Replacements in a minibinder against a molybdopterin synthase sulfur carrier subunit

The target was the sulfur carrier subunit of molybdopterin synthase from an unclassified Nitrososphaerota archaeon, possibly one domain of it.

Target sequence: MTLKVRTFAILREIVGKGQMTLELPRQNEGTTVADLRRRILELYPEIPARKIPFGIAVNAKIVDDKSIINDFDEIALLPPISGG

Starting binder, 93 residues: MPEEDKGLNEEEVKRVIRILATRARKFVRILRMMMNGKFKTREDYLNEISKRDFTEEEREELIKNYSAKGLSRKIIELAERIDRLLRKLKRMQ

Predicted starting complex, target first:
């Protein structure tokens, strides 16, 4: 499964660019936002090490971790301003 | 870059970042209530907005964006503007 991921502020600095392509394993029961979050934390250990929270938007809608994601969904990682 | 952000000095950029960040946090709080089913009717939503410390501009945006998708889009726009201002601030330093 292939996703386009936008980053902002501190997350853009950690990732090194404002947008990336991310590959996720496809899950039999559907790939979730939680699966995406876990993968991001694996790829960028500085994020959990610095305890940087972030929200996730799928196709311009902020969603919870239970939400299903599909191939080529547009993802935005929303740094601390979304942690409210 | 929005036209109103052009020509700002360093202190003005910092001030605008603080204002926008506060606004985004307040909007996220409302979005979380909306996603949790707190607003059964539009009137419930309007009543909640009236109780809280929002500027007139903020109230207009919340009223205009009475939906999870609409409010999400506005929060993302705020994040984009804050990111641009943070990059501008770095260049000034």
């Amino acid at each position: 499964m292939t996703l386009k991921v936008r980053t902002f502020a501190i997350l853009r600095e950690i990732v090194g660019k404002g947008q990336m392509t991310l590959e996720l394993p496809r899950q039999n029961e559907g790939t979730t936002v939680a699966d995406l979050r876990r993968r991001i934390l694996e790829l960028y250990p500085e994020i959990p090490a610095r305890k940087i929270p972030f929200g996730i938007a799928v196709n311009a809608k902020i969603v919870d971790d239970k939400s299903i994601i599909n191939d080529f969904d547009e993802i935005a990682l929303l740094p601390p301003i979304s942690g409210g | 870059m929005p036209e109103e952000d052009k020509g700002l000095n360093e202190e003005e950029v910092k001030r605008v970042i603080r204002i926008l960040a506060t606004r985004a946090r307040k909007f996220v709080r409302i979005l979380r209530m909306m996603m949790n089913g707190k607003f059964k009717t539009r009137e419930d939503y309007l009543n909640e907005i009236s109780k809280r410390d929002f500027t007139e501009e903020e109230r207009e945006e919340l009223i205009k964006n009475y939906s999870a998708k609409g409010l999400s889009r506005k929060i993302i726009e705020l994040a984009e503007r804050i990111d641009r201002l943070l990059r501008k601030l770095k260049r000034m330093q």

The site on the target comprised a largely nonpolar patch (Phe8, Ala57, Ala60, Ile62, Leu78), charged residues including Arg6, Arg12, Glu13 and Lys61, and the tail from Pro79 to Gly84. The binder faced it with helices 1 and 4. All structures and binding changes here were computed by a model, not measured. Each mutant was made from the best design so far, called the reference, and all replacements were in the binder.

The first mutant, p.Ser72Val in helix 4, was far less likely to bind, by the model. Ser72 had lain against target Lys61 and Ile62 and hydrogen-bonded to the Ile62 backbone. Valine gave no reliable complex, perhaps because it is branched and lacks the hydroxyl.

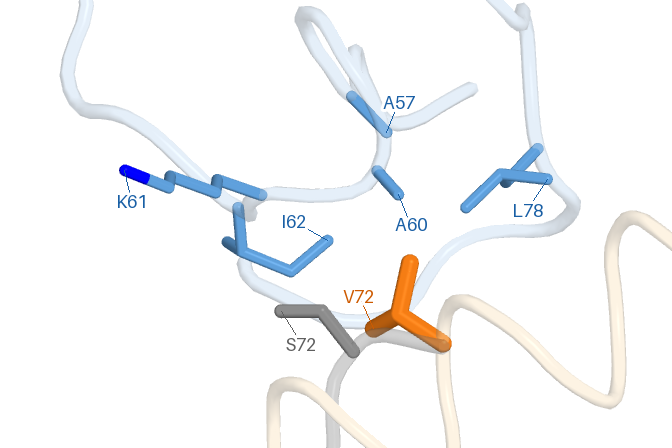
Position 72 in p.Ser72Val near target Lys61 and Ile62, with the old side chain gray, the new one orange and target residues blue. The close-ups each come from a single predicted structure, whose polar contacts are dashed; the text goes by what most predictions agree on, which may be fewer bonds.

With p.Ala79Tyr, also in helix 4, predicted affinity was higher. Alanine had only grazed target Phe8, Leu78 and Ile81. Tyrosine rested against all three and target Pro79, and hydrogen-bonded to that proline's backbone. Filling this nonpolar space apparently outweighed contacts lost elsewhere, including one between binder Asp83 and the target Ala9 backbone. This mutant became the reference.

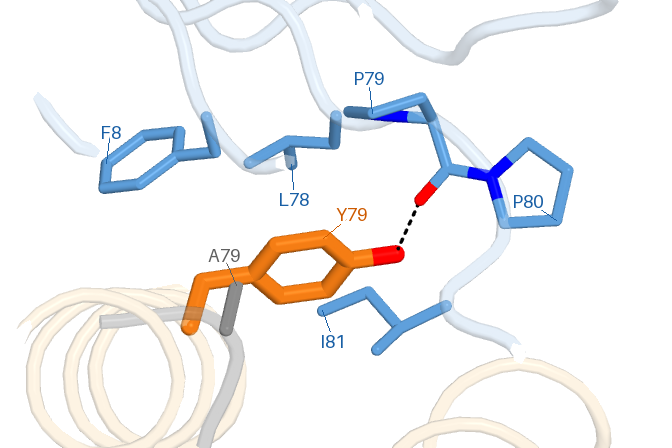
The p.Ala79Tyr replacement among target Phe8, Leu78, Pro79 and Ile81.

At the same position, p.Tyr79Glu lowered predicted affinity sharply. The model could not place the binder with confidence. Glutamate removed the ring and would probably have buried a charge among nonpolar side chains.

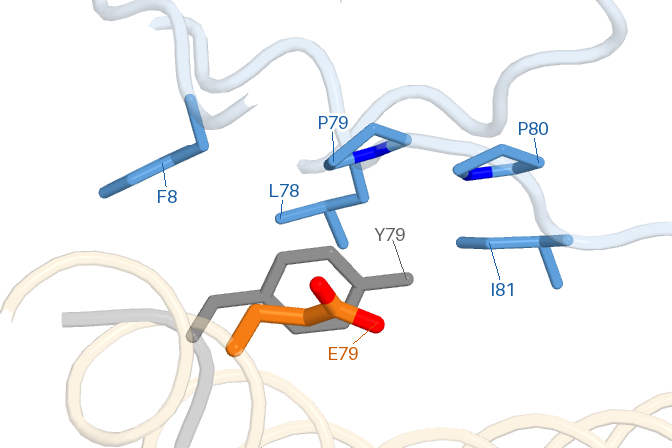
The p.Tyr79Glu replacement beside target Phe8, Leu78 and Ile81.

Together, p.Lys69Val and p.Ile76Leu in helix 4 left predicted affinity about the same. Valine kept lysine's contact with target Lys61 but lost its hydrogen bond to the target Asn59 backbone. Residue 76 stayed on target Ala60 and traded target Ala57 for Phe8. Neither replacement was kept.

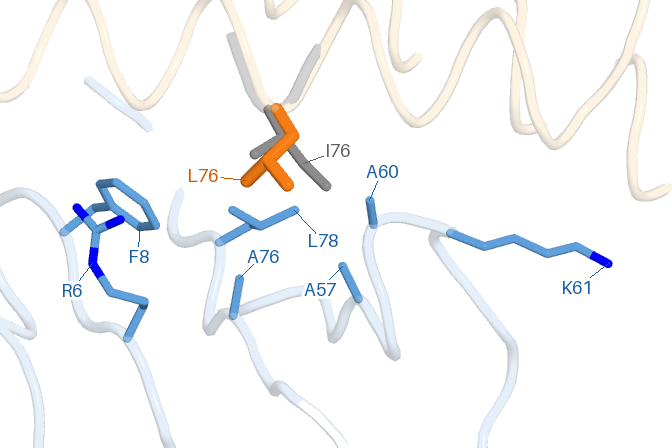
The p.Ile76Leu replacement near target Phe8, Ala57 and Ala60.

A mutant with p.Glu80Leu and p.Arg87Glu was about as likely to bind as the reference, by the model. Leu80 still touched target Arg6 and Phe8 but could not keep the salt bridge to Arg6. Glu87 lay against target Arg12, removing a close pairing of positive charges. Loss and relief may have cancelled, and the reference stood.

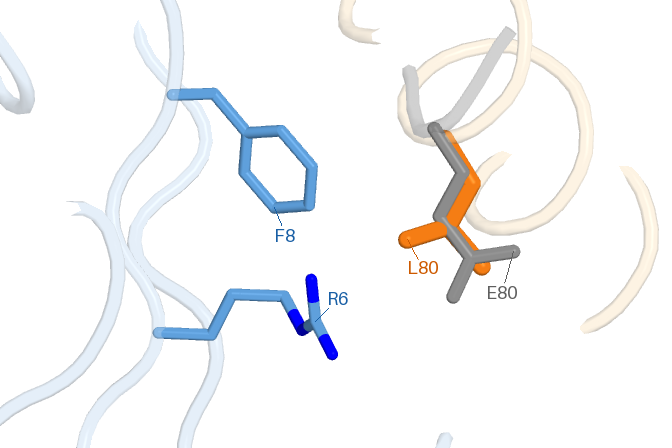
The p.Glu80Leu replacement beside target Arg6 and Phe8.

The loop replacement p.Phe39Ile made no appreciable difference to predicted affinity and was dropped. Neither side chain made steady contact with the target.

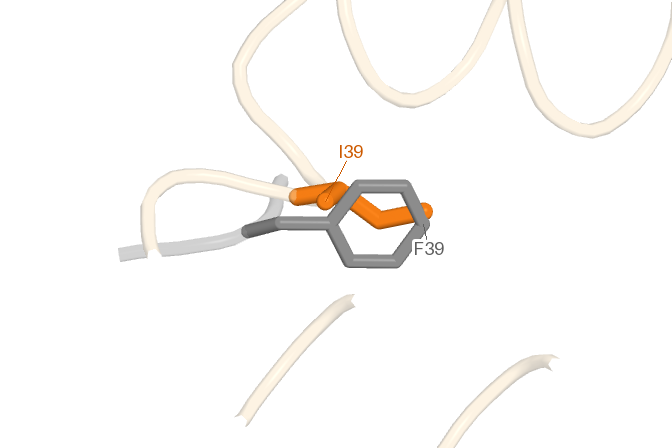
The p.Phe39Ile replacement, with no target residue near enough to draw.

Combining p.Ala68Arg, p.Arg73Lys and p.Arg87Gln in helix 4 made binding more likely, by the model. Where alanine had hardly reached target Lys61, Arg68 lay along it despite their like charges and hydrogen-bonded to the target Ile62 backbone. Lys73 settled on target Ala60, which arginine had only brushed. Neutral Gln87 touched target Arg12 without the earlier repulsion. Their separate effects were unknown, and all three entered the reference.

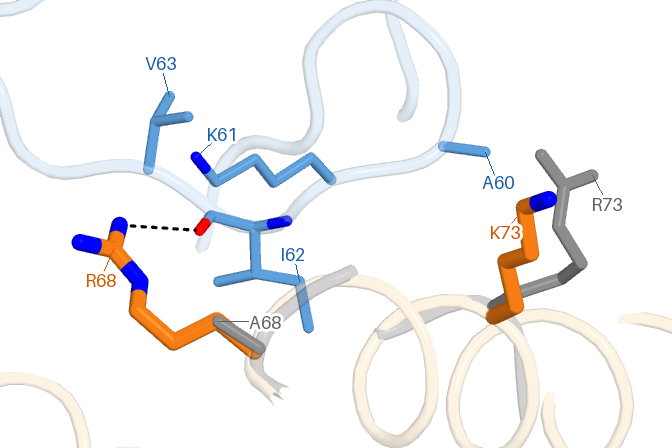
The p.Ala68Arg and p.Arg73Lys replacements near target Ala60, Lys61 and Ile62.

For p.Leu31Gln with p.Tyr79Gln, predicted affinity was much lower. Gln31, in helix 1, still met target Ile62, though with a polar side chain. Gln79 kept only target Phe8, losing the other nonpolar partners and the backbone hydrogen bond, and contacts along the target's tail rearranged. Either amide may have suited its nonpolar surroundings poorly.

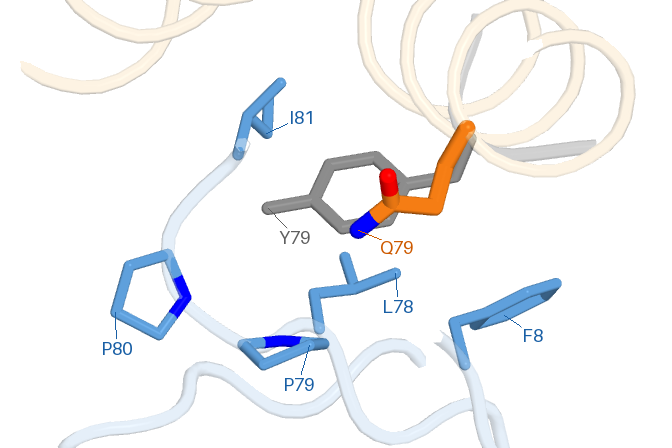
The p.Tyr79Gln replacement near target Phe8, Leu78, Pro79 and Ile81.

The pair p.Arg25Pro and p.Arg68Lys made binding far less likely, by the model. No dependable complex emerged. Arg25 had scarcely touched target Ile81, but proline could have distorted helix 1, while lysine might not have reproduced the Arg68 hydrogen bond to target Ile62.

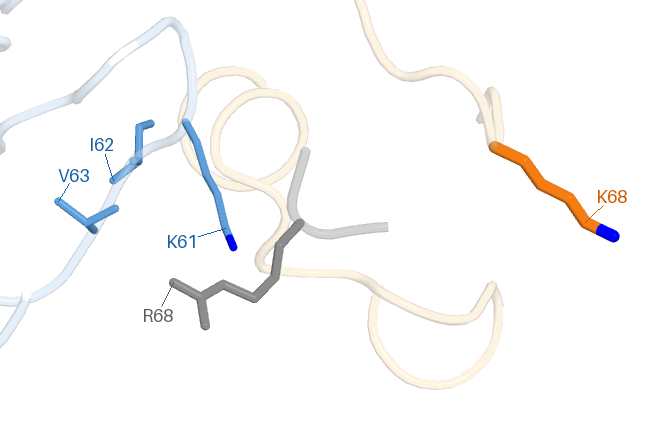
The p.Arg68Lys replacement, laid onto the earlier pose, near target Lys61 and Ile62.

Predicted affinity for p.Ala21Gly with p.Ile82Met and p.Gln87Met fell steeply, and the binder's placement was uncertain. Ala21 and Ile82 had both touched target Ile81, and Gln87 had touched target Arg12. Glycine may have loosened helix 1 and the hold on the tail, but the methionines could also have contributed.

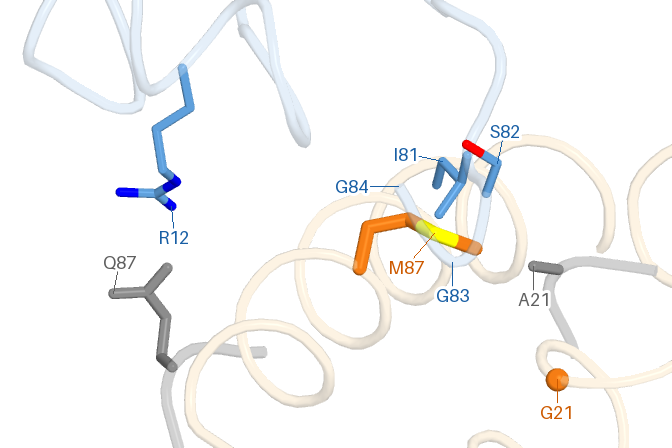
The p.Ala21Gly and p.Gln87Met replacements, laid onto the earlier pose, with target Arg12 and Ile81.

In helix 1, p.Val13Ala gave much lower predicted affinity. Neither residue contacted the target steadily, yet the pose shifted. Binder Ala21, Leu31 and Met35 lost target Ile81, Ile62 and Val63, respectively, while binder Arg25 and Arg32 gained tail contacts. Val13 may have supported the binder's own fold, although the contacts did not establish a cause.

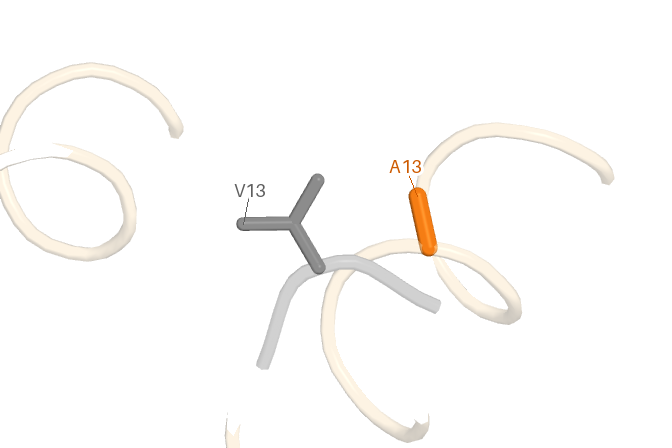
The p.Val13Ala replacement, with the old binder laid onto the new pose and no target residue near enough to draw.

The p.Tyr79Lys mutant was much less likely to bind, by the model, and had no trustworthy pose. Like glutamate, lysine presumably offered a charge where target Phe8, Leu78 and Ile81 favored a ring.

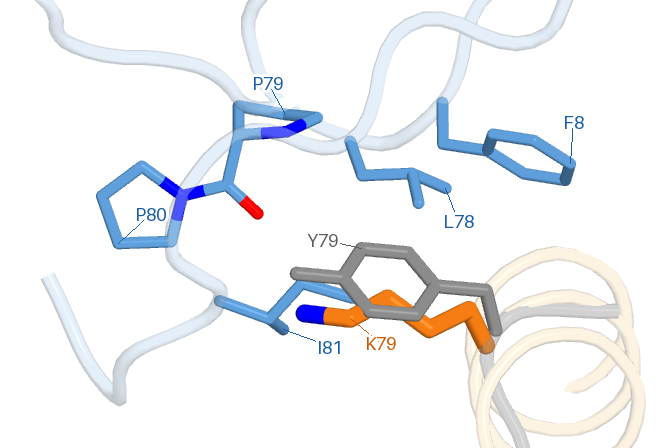
The p.Tyr79Lys replacement, laid onto the earlier pose, among target Phe8, Leu78 and Ile81.

Joining p.Met35Glu, p.Tyr79Glu and p.Lys90Ala brought a large drop in predicted affinity, with no confident placement. Met35 had touched target Val63, and Lys90 had formed a salt bridge with target Glu13. Since Glu79 alone had already been very damaging, little could be learned about the other two.

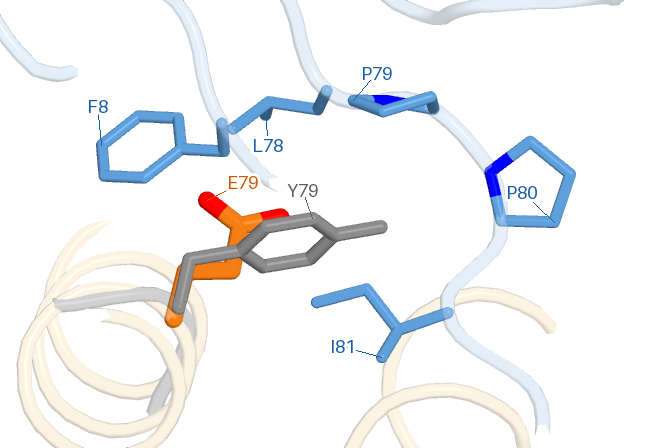
The p.Tyr79Glu replacement, laid onto the earlier pose, near target Phe8, Leu78 and Pro79.

With p.Lys73Phe, p.Ile76Gly and p.Tyr79Ala, the model rated binding far less likely and found no convincing complex. Lys73 and Ile76 had both rested on target Ala60. Shrinking residues 76 and 79 probably emptied the center of the interface, and glycine may also have weakened helix 4.

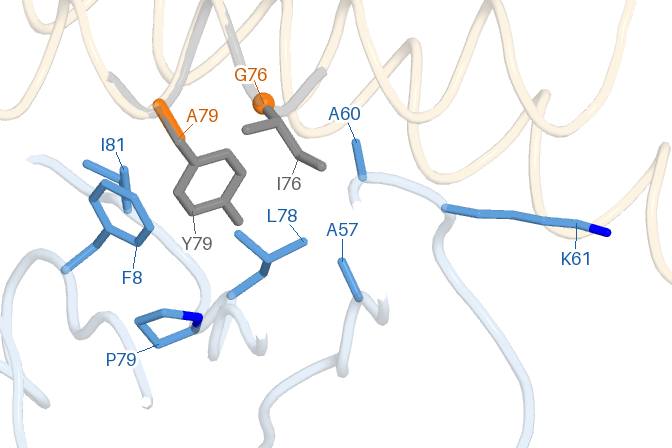
The p.Tyr79Ala and p.Ile76Gly replacements, laid onto the earlier pose, near target Phe8, Ala60 and Leu78.

Predicted affinity for p.Val28Met with p.Ile76Leu was higher. Valine had made no steady target contact, whereas the longer Met28 reached from helix 1 to target Ile62 and Leu78. Leu76 added target Ala57 and Leu78 to the existing Ala60 contact, and binder Asp83 gained a salt bridge to target Arg6. Fuller nonpolar packing probably helped. Leu76 had brought no gain in an earlier combination, but neither replacement was tested alone. Both entered the reference.

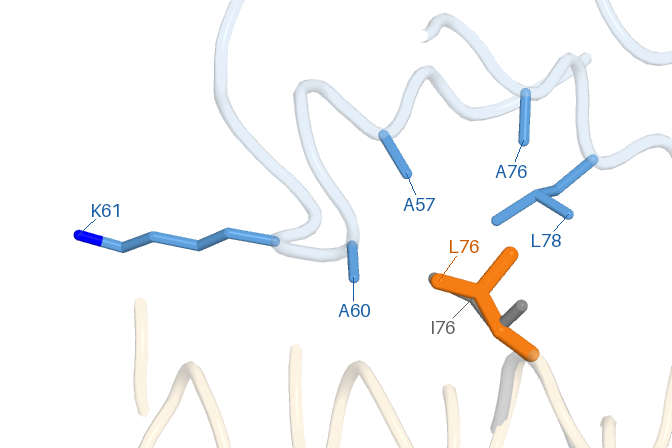
The p.Ile76Leu replacement against target Ala57, Ala60 and Leu78.

On that reference, p.Asp83Leu in helix 4 made predicted affinity far lower and left the pose unresolved. Aspartate had touched target Phe8 and bridged target Arg6 and Arg12. Leucine could pair with neither arginine, which plausibly explained the loss.

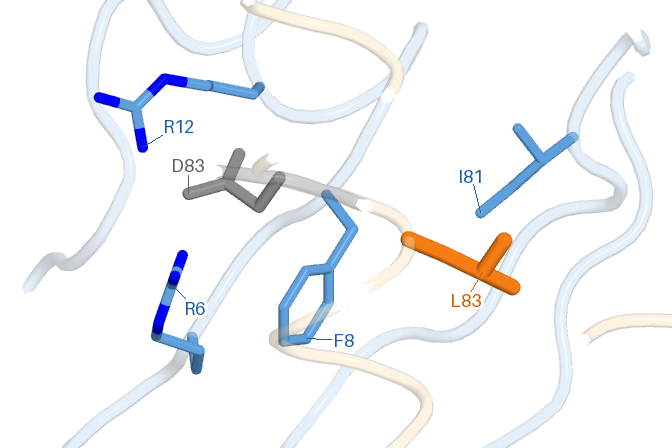
The p.Asp83Leu replacement, laid onto the earlier pose, near target Arg6, Phe8 and Arg12.

After p.Lys73Trp, predicted affinity was essentially unchanged. Tryptophan only skimmed target Ala60, where lysine had rested, suggesting that this contact mattered little. Lys73 was retained.

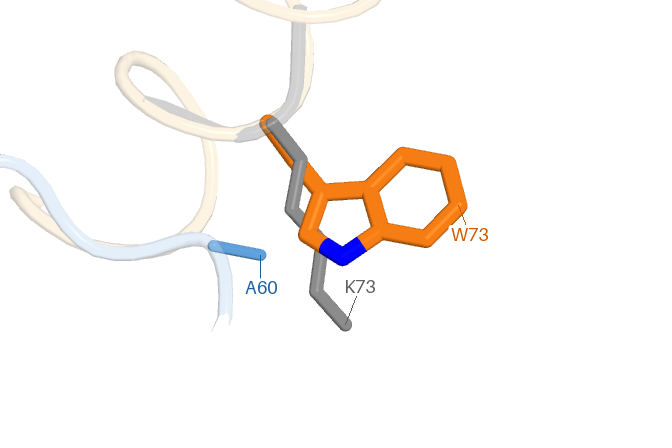
The p.Lys73Trp replacement beside target Ala60.

The mutant carrying p.Tyr79Phe, p.Glu80Asp and p.Gln87Ser was far less likely to bind, by the model. Phenylalanine kept target Phe8, Leu78 and Ile81 but lost Pro79 and its backbone hydrogen bond. Asp80 still bridged target Arg6 but left Phe8, and Ser87 hardly reached target Arg12. Binder Arg25 also lost a hydrogen bond to the target Ile81 backbone, and binder Lys90 its salt bridge. The missing hydroxyl was thus only one possible cause.

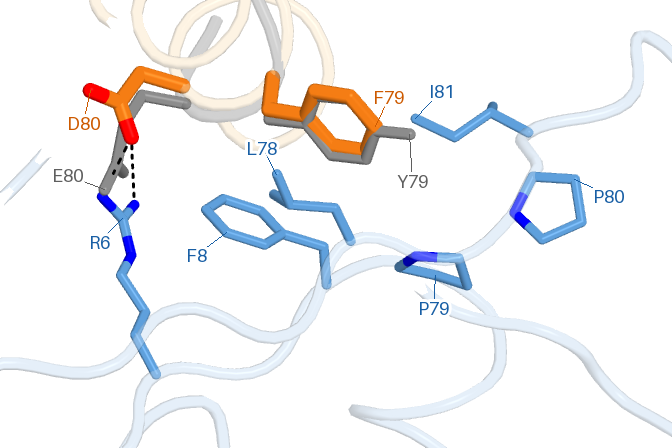
The p.Tyr79Phe and p.Glu80Asp replacements near target Arg6, Phe8 and Pro79.

Predicted affinity with p.Arg68Tyr was lower. Tyrosine kept the target Lys61 contact and Ile62 backbone hydrogen bond and removed the like-charge pairing, so local contacts did not explain the decline. Packing may have suffered elsewhere: binder Met28, Met35 and Leu76 lost target Leu78, Ile62 and Ala57, respectively, despite new contacts with target Phe8 and Ala9. Arg68 stayed.

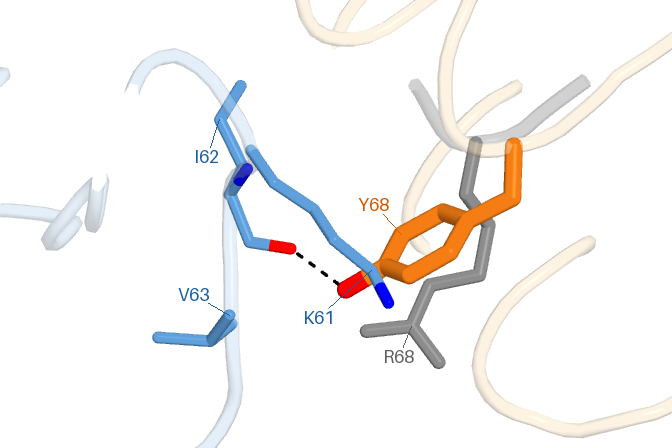
The p.Arg68Tyr replacement beside target Lys61 and Ile62.

The best design was therefore the reference carrying p.Val28Met, p.Ala68Arg, p.Arg73Lys, p.Ile76Leu, p.Ala79Tyr and p.Arg87Gln. Its modelled interface was confident, and its predicted affinity was far higher than at the start.

Final binder: MPEEDKGLNEEEVKRVIRILATRARKFMRILRMMMNGKFKTREDYLNEISKRDFTEEEREELIKNYSRKGLSKKILELYERIDRLLQKLKRMQ

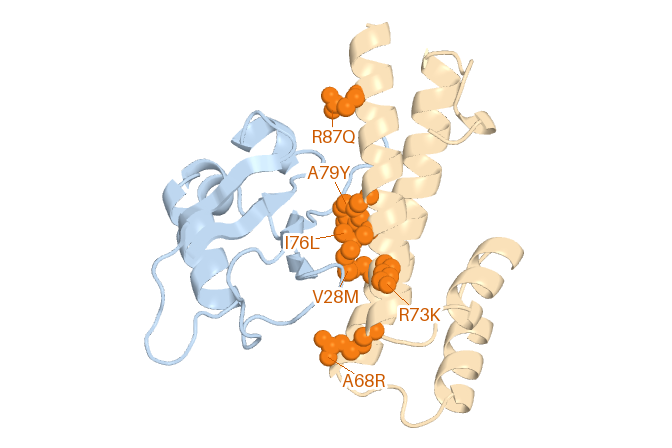
The final complex, with the target pale blue, the binder pale orange and side chains differing from the start as orange spheres.

The predictions favored a well-filled nonpolar center with polar partners around it. The clearest preferences in the binder were tyrosine at 79, packed among target Phe8, Leu78 and Ile81 and bonded to the Pro79 backbone; serine at 72, bonded to the target Ile62 backbone; and aspartate at 83, between target Arg6 and Arg12. Arginine was preferred to tyrosine at 68. Met28 with Leu76 over target Leu78, and neutral Gln87 beside target Arg12, were supported only in combinations. Positions 39 and 73 tolerated the single changes tried. The predictions argued against charge at 79, valine at 72, leucine at 83 and shrinking Val13 even though it lay outside the interface, and less directly against glycine or proline in the contacting helices.